# Designing a nanobody against a ribonuclease P protein

The target was the protein component of ribonuclease P, the enzyme that trims precursor tRNAs, from Phycisphaerae. The site combined a helix face with neighbouring loops and strands.

Target sequence: MRVRNAPGFRAAYDAGVSVRTGPLVVYACPAPPGVVDGPRLGLSVPRRVGNAVRRNRVKRRLREAFRLERPDLPRGYDLVVNVRPHVPLTVPEYRQRLMRAAETLDQRWTKRLRAREPDEPSEPDGRPGR

Starting nanobody: QVQLQESGGGLVQAGGSLTLSCAVSGLRFSIKAMGWFRQAPGKEREFVAAIDSIGGSTYYTDSVKGRFTISRDNAKNTVFLQMNSLKPEDTAVYYCAADNSVYVGGVYSEGAYNYWGQGTQVTVSS

All structures and binding outcomes here were computed, and none was measured. Numbering is sequential along each chain, without an antibody scheme.

Initially, the binder's CDR1 lay against the helix, where Arg28 and Lys32 formed salt bridges with target Glu103 and Asp106, respectively. CDR3 gathered around target Arg75.

## Gly111Ser

Binding-wise, the Gly111Ser candidate was predicted to improve on the start. The CDR3 glycine had only grazed target Arg75, whereas serine made a backbone hydrogen bond to it in a shifted pose. Being less flexible, serine may have steadied the loop. This became the reference, the best design so far, on which further changes were made and judged.

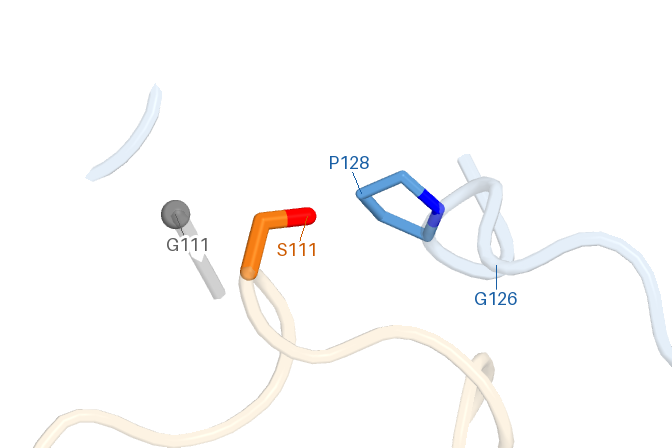
Gly111Ser near target Gly126 and Pro128, with the old side chain gray, the new one orange and target residues blue. Each close-up shows one of several predicted models, with close polar atoms joined by dashes; the text follows the consensus of the predictions, so the two can differ.

## Val102Phe

Under Val102Phe, the modelled interface became neither clearly stronger nor weaker. This CDR3 position kept its backbone hydrogen bond with target Arg75 and traded target Pro30 and Gly76 for Trp109 and Thr110. Hydrogen bonds elsewhere came and went, so gains may have cancelled losses. The reference stayed.

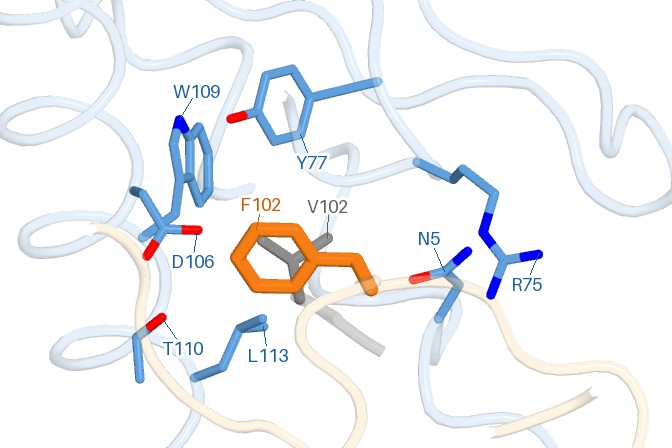
Val102Phe among target Arg75, Tyr77, Trp109, Thr110 and Leu113.

## Phe29Leu and Ser109Trp

With Phe29Leu and Ser109Trp, the predicted interaction was strongly disfavoured, and both were dropped. Binder Phe29 had nestled among target Leu73, Pro74, Met99, Ala102, Glu103 and Asp106, while binder Ser109 had no stable contact. The candidate could not be placed reliably. Leucine may have underfilled the ring's space, though the bulky tryptophan could also have been responsible.

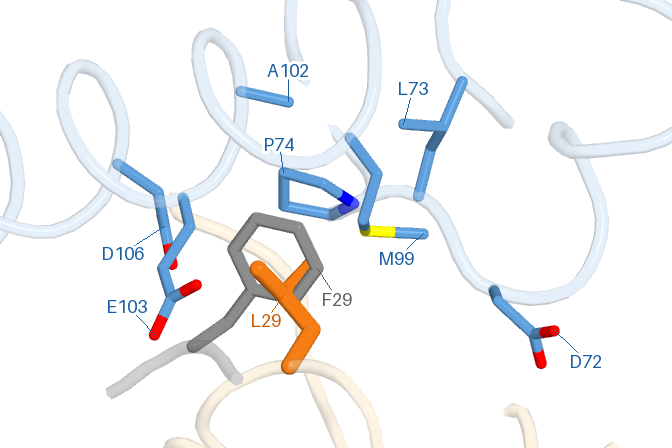
Phe29Leu beside target Leu73, Pro74, Met99 and Ala102.

## Val102Tyr and Ala112Gln

Predicted binding was essentially unchanged by Val102Tyr with Ala112Gln, and neither was kept. Like phenylalanine, tyrosine reached target Trp109 but left Pro30 and Gly76. Binder Gln112 retained alanine's backbone hydrogen bond to target Arg75. Again, a ring seemed merely to exchange one patch for another.

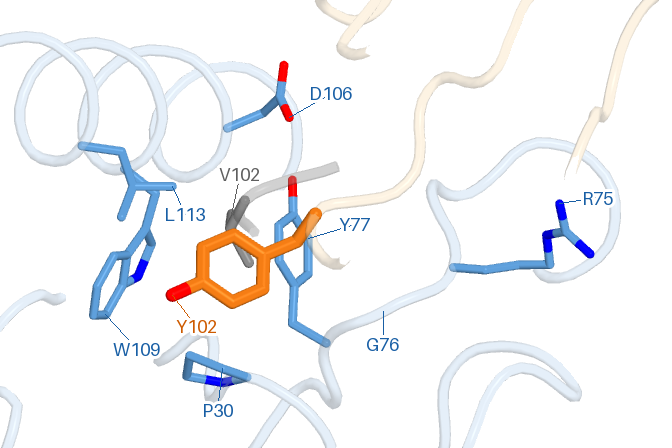
Val102Tyr among target Pro30, Arg75, Tyr77, Trp109 and Leu113.

## Phe29Val and Ser111Ala

Under Phe29Val and Ser111Ala, the computed interface became far weaker, so the reference stood. No dependable pose emerged. Valine removed the ring lying between target Pro74 and the helix, whereas alanine could in principle have preserved the backbone bond to target Arg75. That pointed to losing binder Phe29, although it was never changed alone.

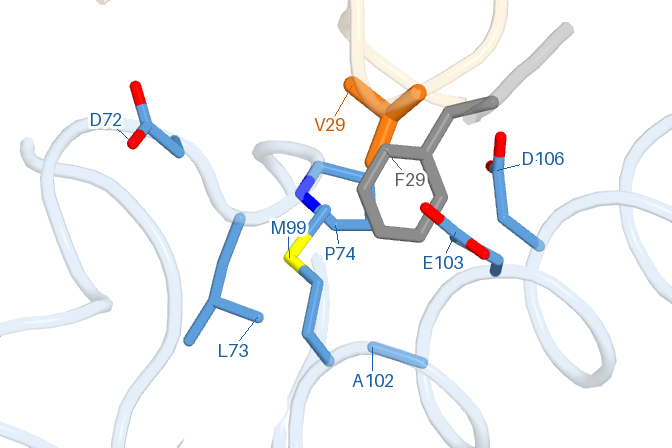
Phe29Val beside target Leu73, Pro74, Met99 and Ala102.

## Asp52Gln and Asn100Arg

With Asp52Gln and Asn100Arg, the modelled interaction was heavily disfavoured, and the pair was discarded. Binder Asp52, in CDR2, had no consistent partner, while CDR3's Asn100 had rested against target Pro74. A long cation near target Arg75 might have caused crowding or repulsion, but without a trustworthy pose the cause remained open.

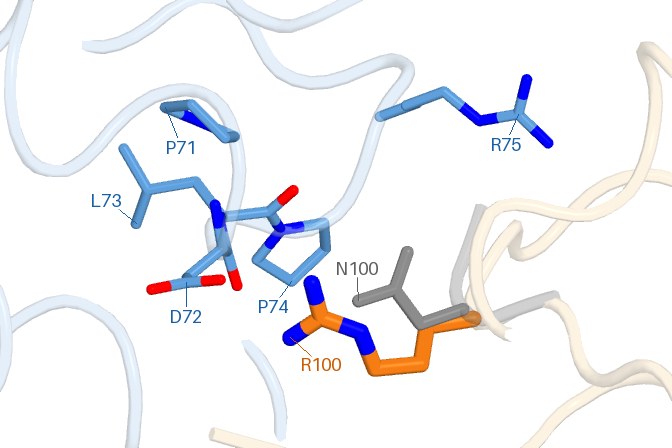
Asn100Arg overlaid on the reference pose, near target Asp72, Pro74 and Arg75.

## Ser30Gly and Ala112Val

Binding was predicted to be impaired by Ser30Gly with Ala112Val, so neither carried forward. Both positions kept their backbone hydrogen bonds, but glycine lost serine's packing against target Thr110, and binder Ser111 lost its bond to target Arg75. Either a looser CDR1 or the branched valine could have contributed.

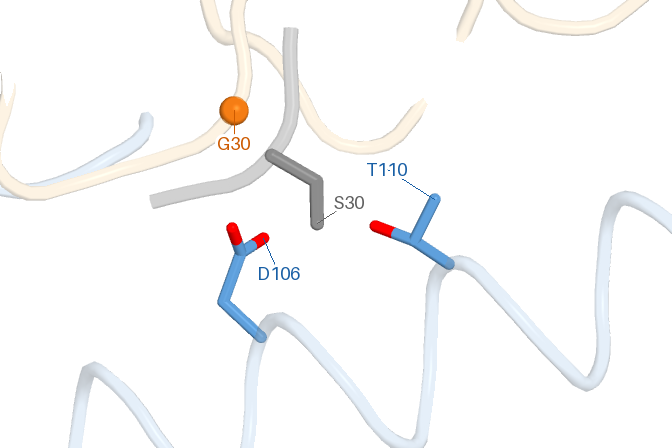
Ser30Gly beside target Asp106 and Thr110.

## Ser30Ile

Under Ser30Ile, the predicted interface became stronger. Isoleucine kept the backbone bond to target Asp106 and the contact with Thr110, and also reached target Gln107. Fuller coverage of the helix by a larger, nonpolar side chain apparently outweighed a lost contact between binder Val102 and target Leu113. This became the reference.

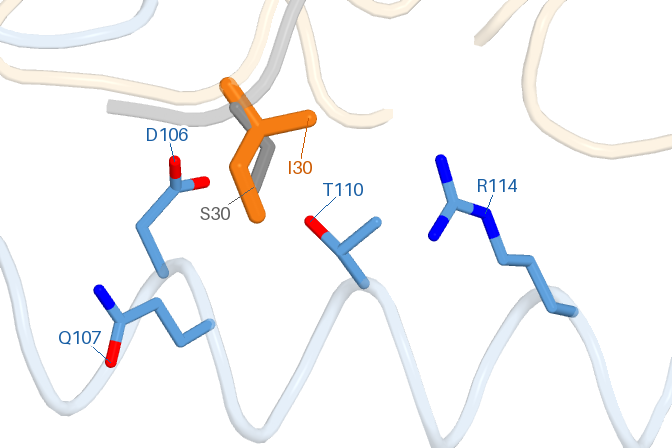
Ser30Ile beside target Asp106, Gln107 and Thr110.

## Arg28Asp

With Arg28Asp, the computed interaction was strongly disfavoured, and arginine stayed. It had lain against target Met99 and formed a salt bridge with Glu103. The candidate had no reliable placement, plausibly because the short aspartate gave up that packing and brought a negative charge towards the target's glutamate.

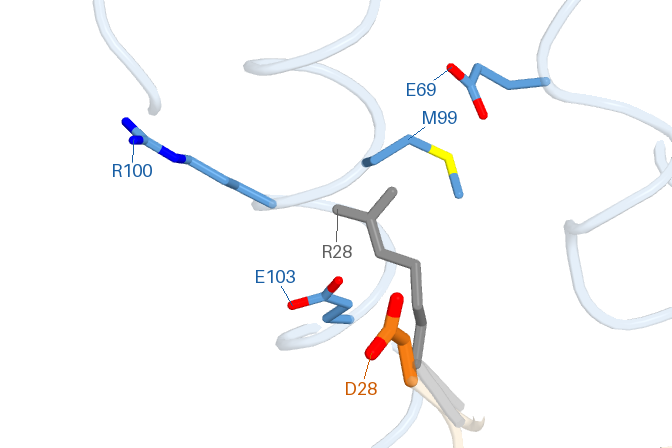
Arg28Asp overlaid on the reference pose, near target Met99, Arg100 and Glu103.

## Ser101Lys

In modelled binding, the Ser101Lys candidate was impaired, and it was set aside. Lysine still touched target Arg75, as serine had, but placed a positive charge beside it, probably causing repulsion. The pose shifted, and binder Tyr103 lost its packing against target Ala31.

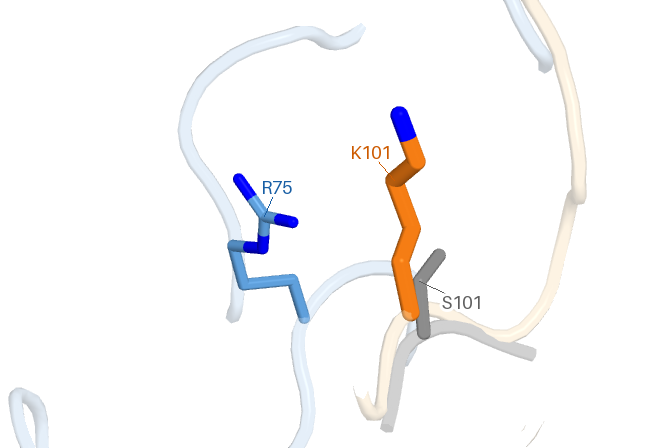
Ser101Lys beside target Arg75.

## Gly55Tyr

Under Gly55Tyr, predicted interface strength stayed about level. The CDR2 glycine had only brushed target Glu117, while tyrosine hydrogen-bonded to the backbone of target Leu113 and leaned on Pro118. The contacts did not explain why this brought no gain. The reference kept glycine.

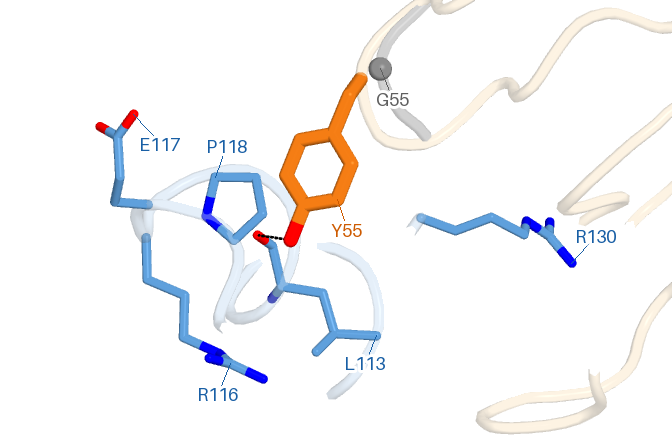
Gly55Tyr near target Leu113, Glu117 and Pro118.

## Asp99Leu and Ser101Arg

With Asp99Leu and Ser101Arg, interaction was predicted to be disfavoured, and neither was retained. Leucine lost aspartate's salt bridge to target Arg75. Binder Arg101 gained one with target Asp37 but also sat close to Arg75, and binder Ile30 and Ala112 lost backbone hydrogen bonds. As with lysine, more positive surroundings seemed to suit target Arg75 poorly.

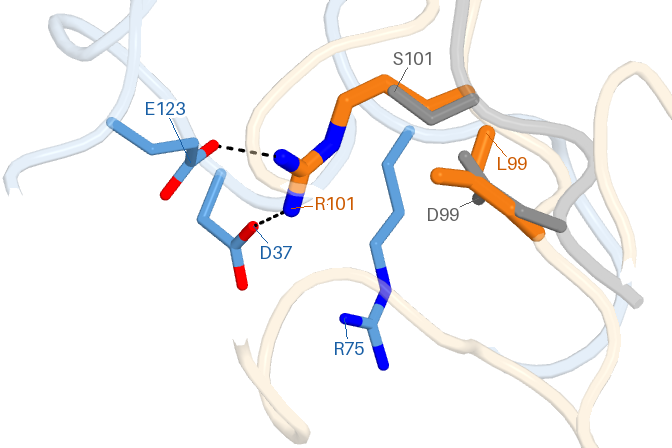
Ser101Arg and Asp99Leu near target Asp37, Arg75 and Glu123.

## Gly55Arg and Tyr103Arg

Computed binding improved with Gly55Arg and Tyr103Arg, giving a new reference. Binder Arg55 found no lasting partner. Binder Arg103 kept tyrosine's packing against target Pro30 and Ala31, while binder Asn100 gained a hydrogen bond to the backbone of target Arg75. That bond may have helped, but neither change could be credited separately.

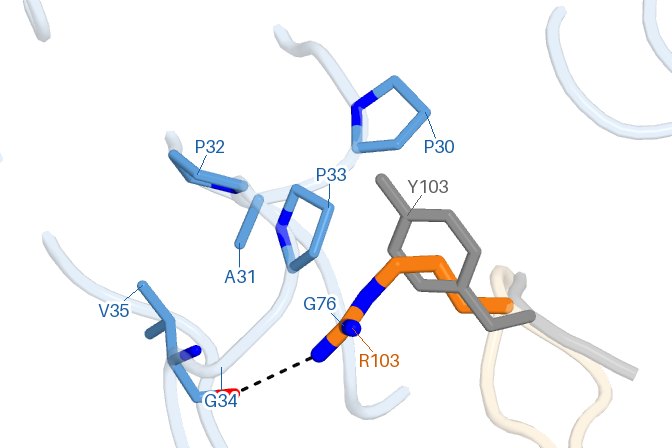
Tyr103Arg beside the target stretch from Pro30 to Val35.

## Ser53Asp and Tyr108Arg

Under Ser53Asp and Tyr108Arg, the modelled interface became stronger, and both entered the reference. Binder position 53 went from a backbone hydrogen bond with target Arg114 to a glancing contact. Binder position 108 stopped packing against target Arg127 and Pro128 and merely skimmed Asp125 and Gly126. These thinner contacts did not explain the gain, although each new charge lay near an opposite one.

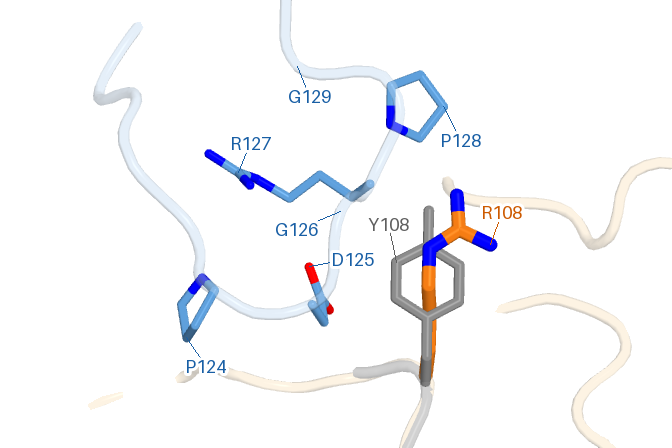
Tyr108Arg near target Asp125, Gly126, Arg127 and Pro128.

## Arg55Tyr and Val104Tyr

With Arg55Tyr and Val104Tyr, the predicted interaction was disfavoured, so the reference held. Neither original residue had a stable contact. Binder Tyr55 now met target Pro118 and Pro128, and binder Tyr104 met target Arg130. However, binder Asn100 and Arg103 lost hydrogen bonds to the target backbone at Arg75 and Pro32, which perhaps mattered more than the added packing.

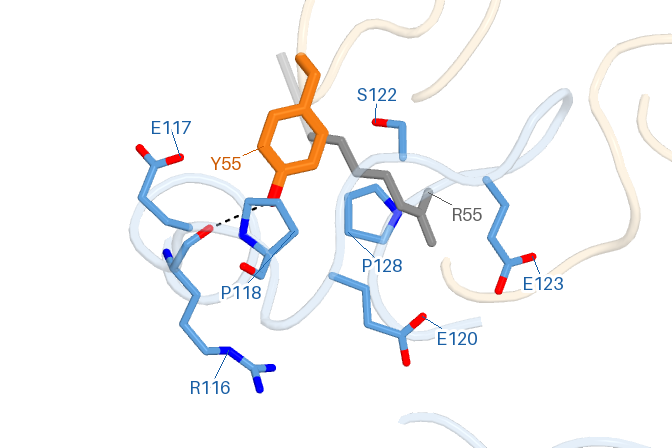
Arg55Tyr near target Glu117, Pro118 and Pro128.

## What this target wants from a binder

The best design carried Ser30Ile, Ser53Asp, Gly55Arg, Tyr103Arg, Tyr108Arg and Gly111Ser. It was predicted to bind far better than the start, with a confidently modelled interface.

Final sequence: QVQLQESGGGLVQAGGSLTLSCAVSGLRFIIKAMGWFRQAPGKEREFVAAIDDIRGSTYYTDSVKGRFTISRDNAKNTVFLQMNSLKPEDTAVYYCAADNSVRVGGVRSESAYNYWGQGTQVTVSS

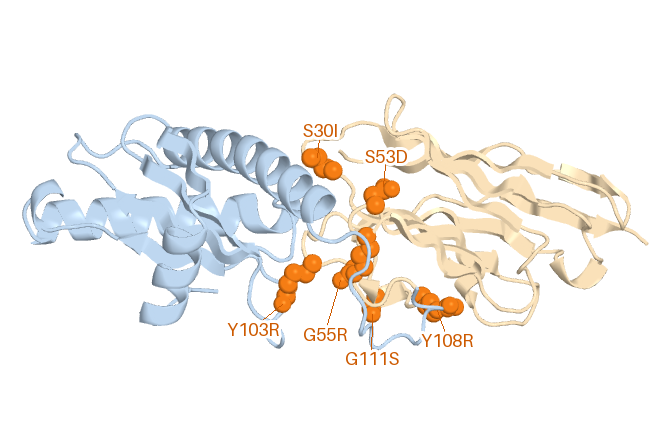
The final complex, with the target pale blue, the binder pale orange and side chains differing from the start as orange spheres.

Along the helix, the predictions favoured binder Arg28 and Lys32 opposite target Glu103 and Asp106, an aromatic Phe29, and the nonpolar bulk of Ile30. Around target Arg75, they favoured an acidic binder Asp99, small neutral residues at 100 and 101, serine at 111, and backbone hydrogen bonds from Val102 and Ala112. Binder Arg103 finished hydrogen-bonded to the target backbone at Ala31, Pro32 and Val35, though it, Asp53, Arg55 and Arg108 were supported only through paired changes.

The predictions argued against reversing the charge at binder position 28 or adding a cation at 101 and, less certainly, against shrinking Phe29. Aromatic rings at binder positions 55 and 102 made new contacts without a predicted benefit.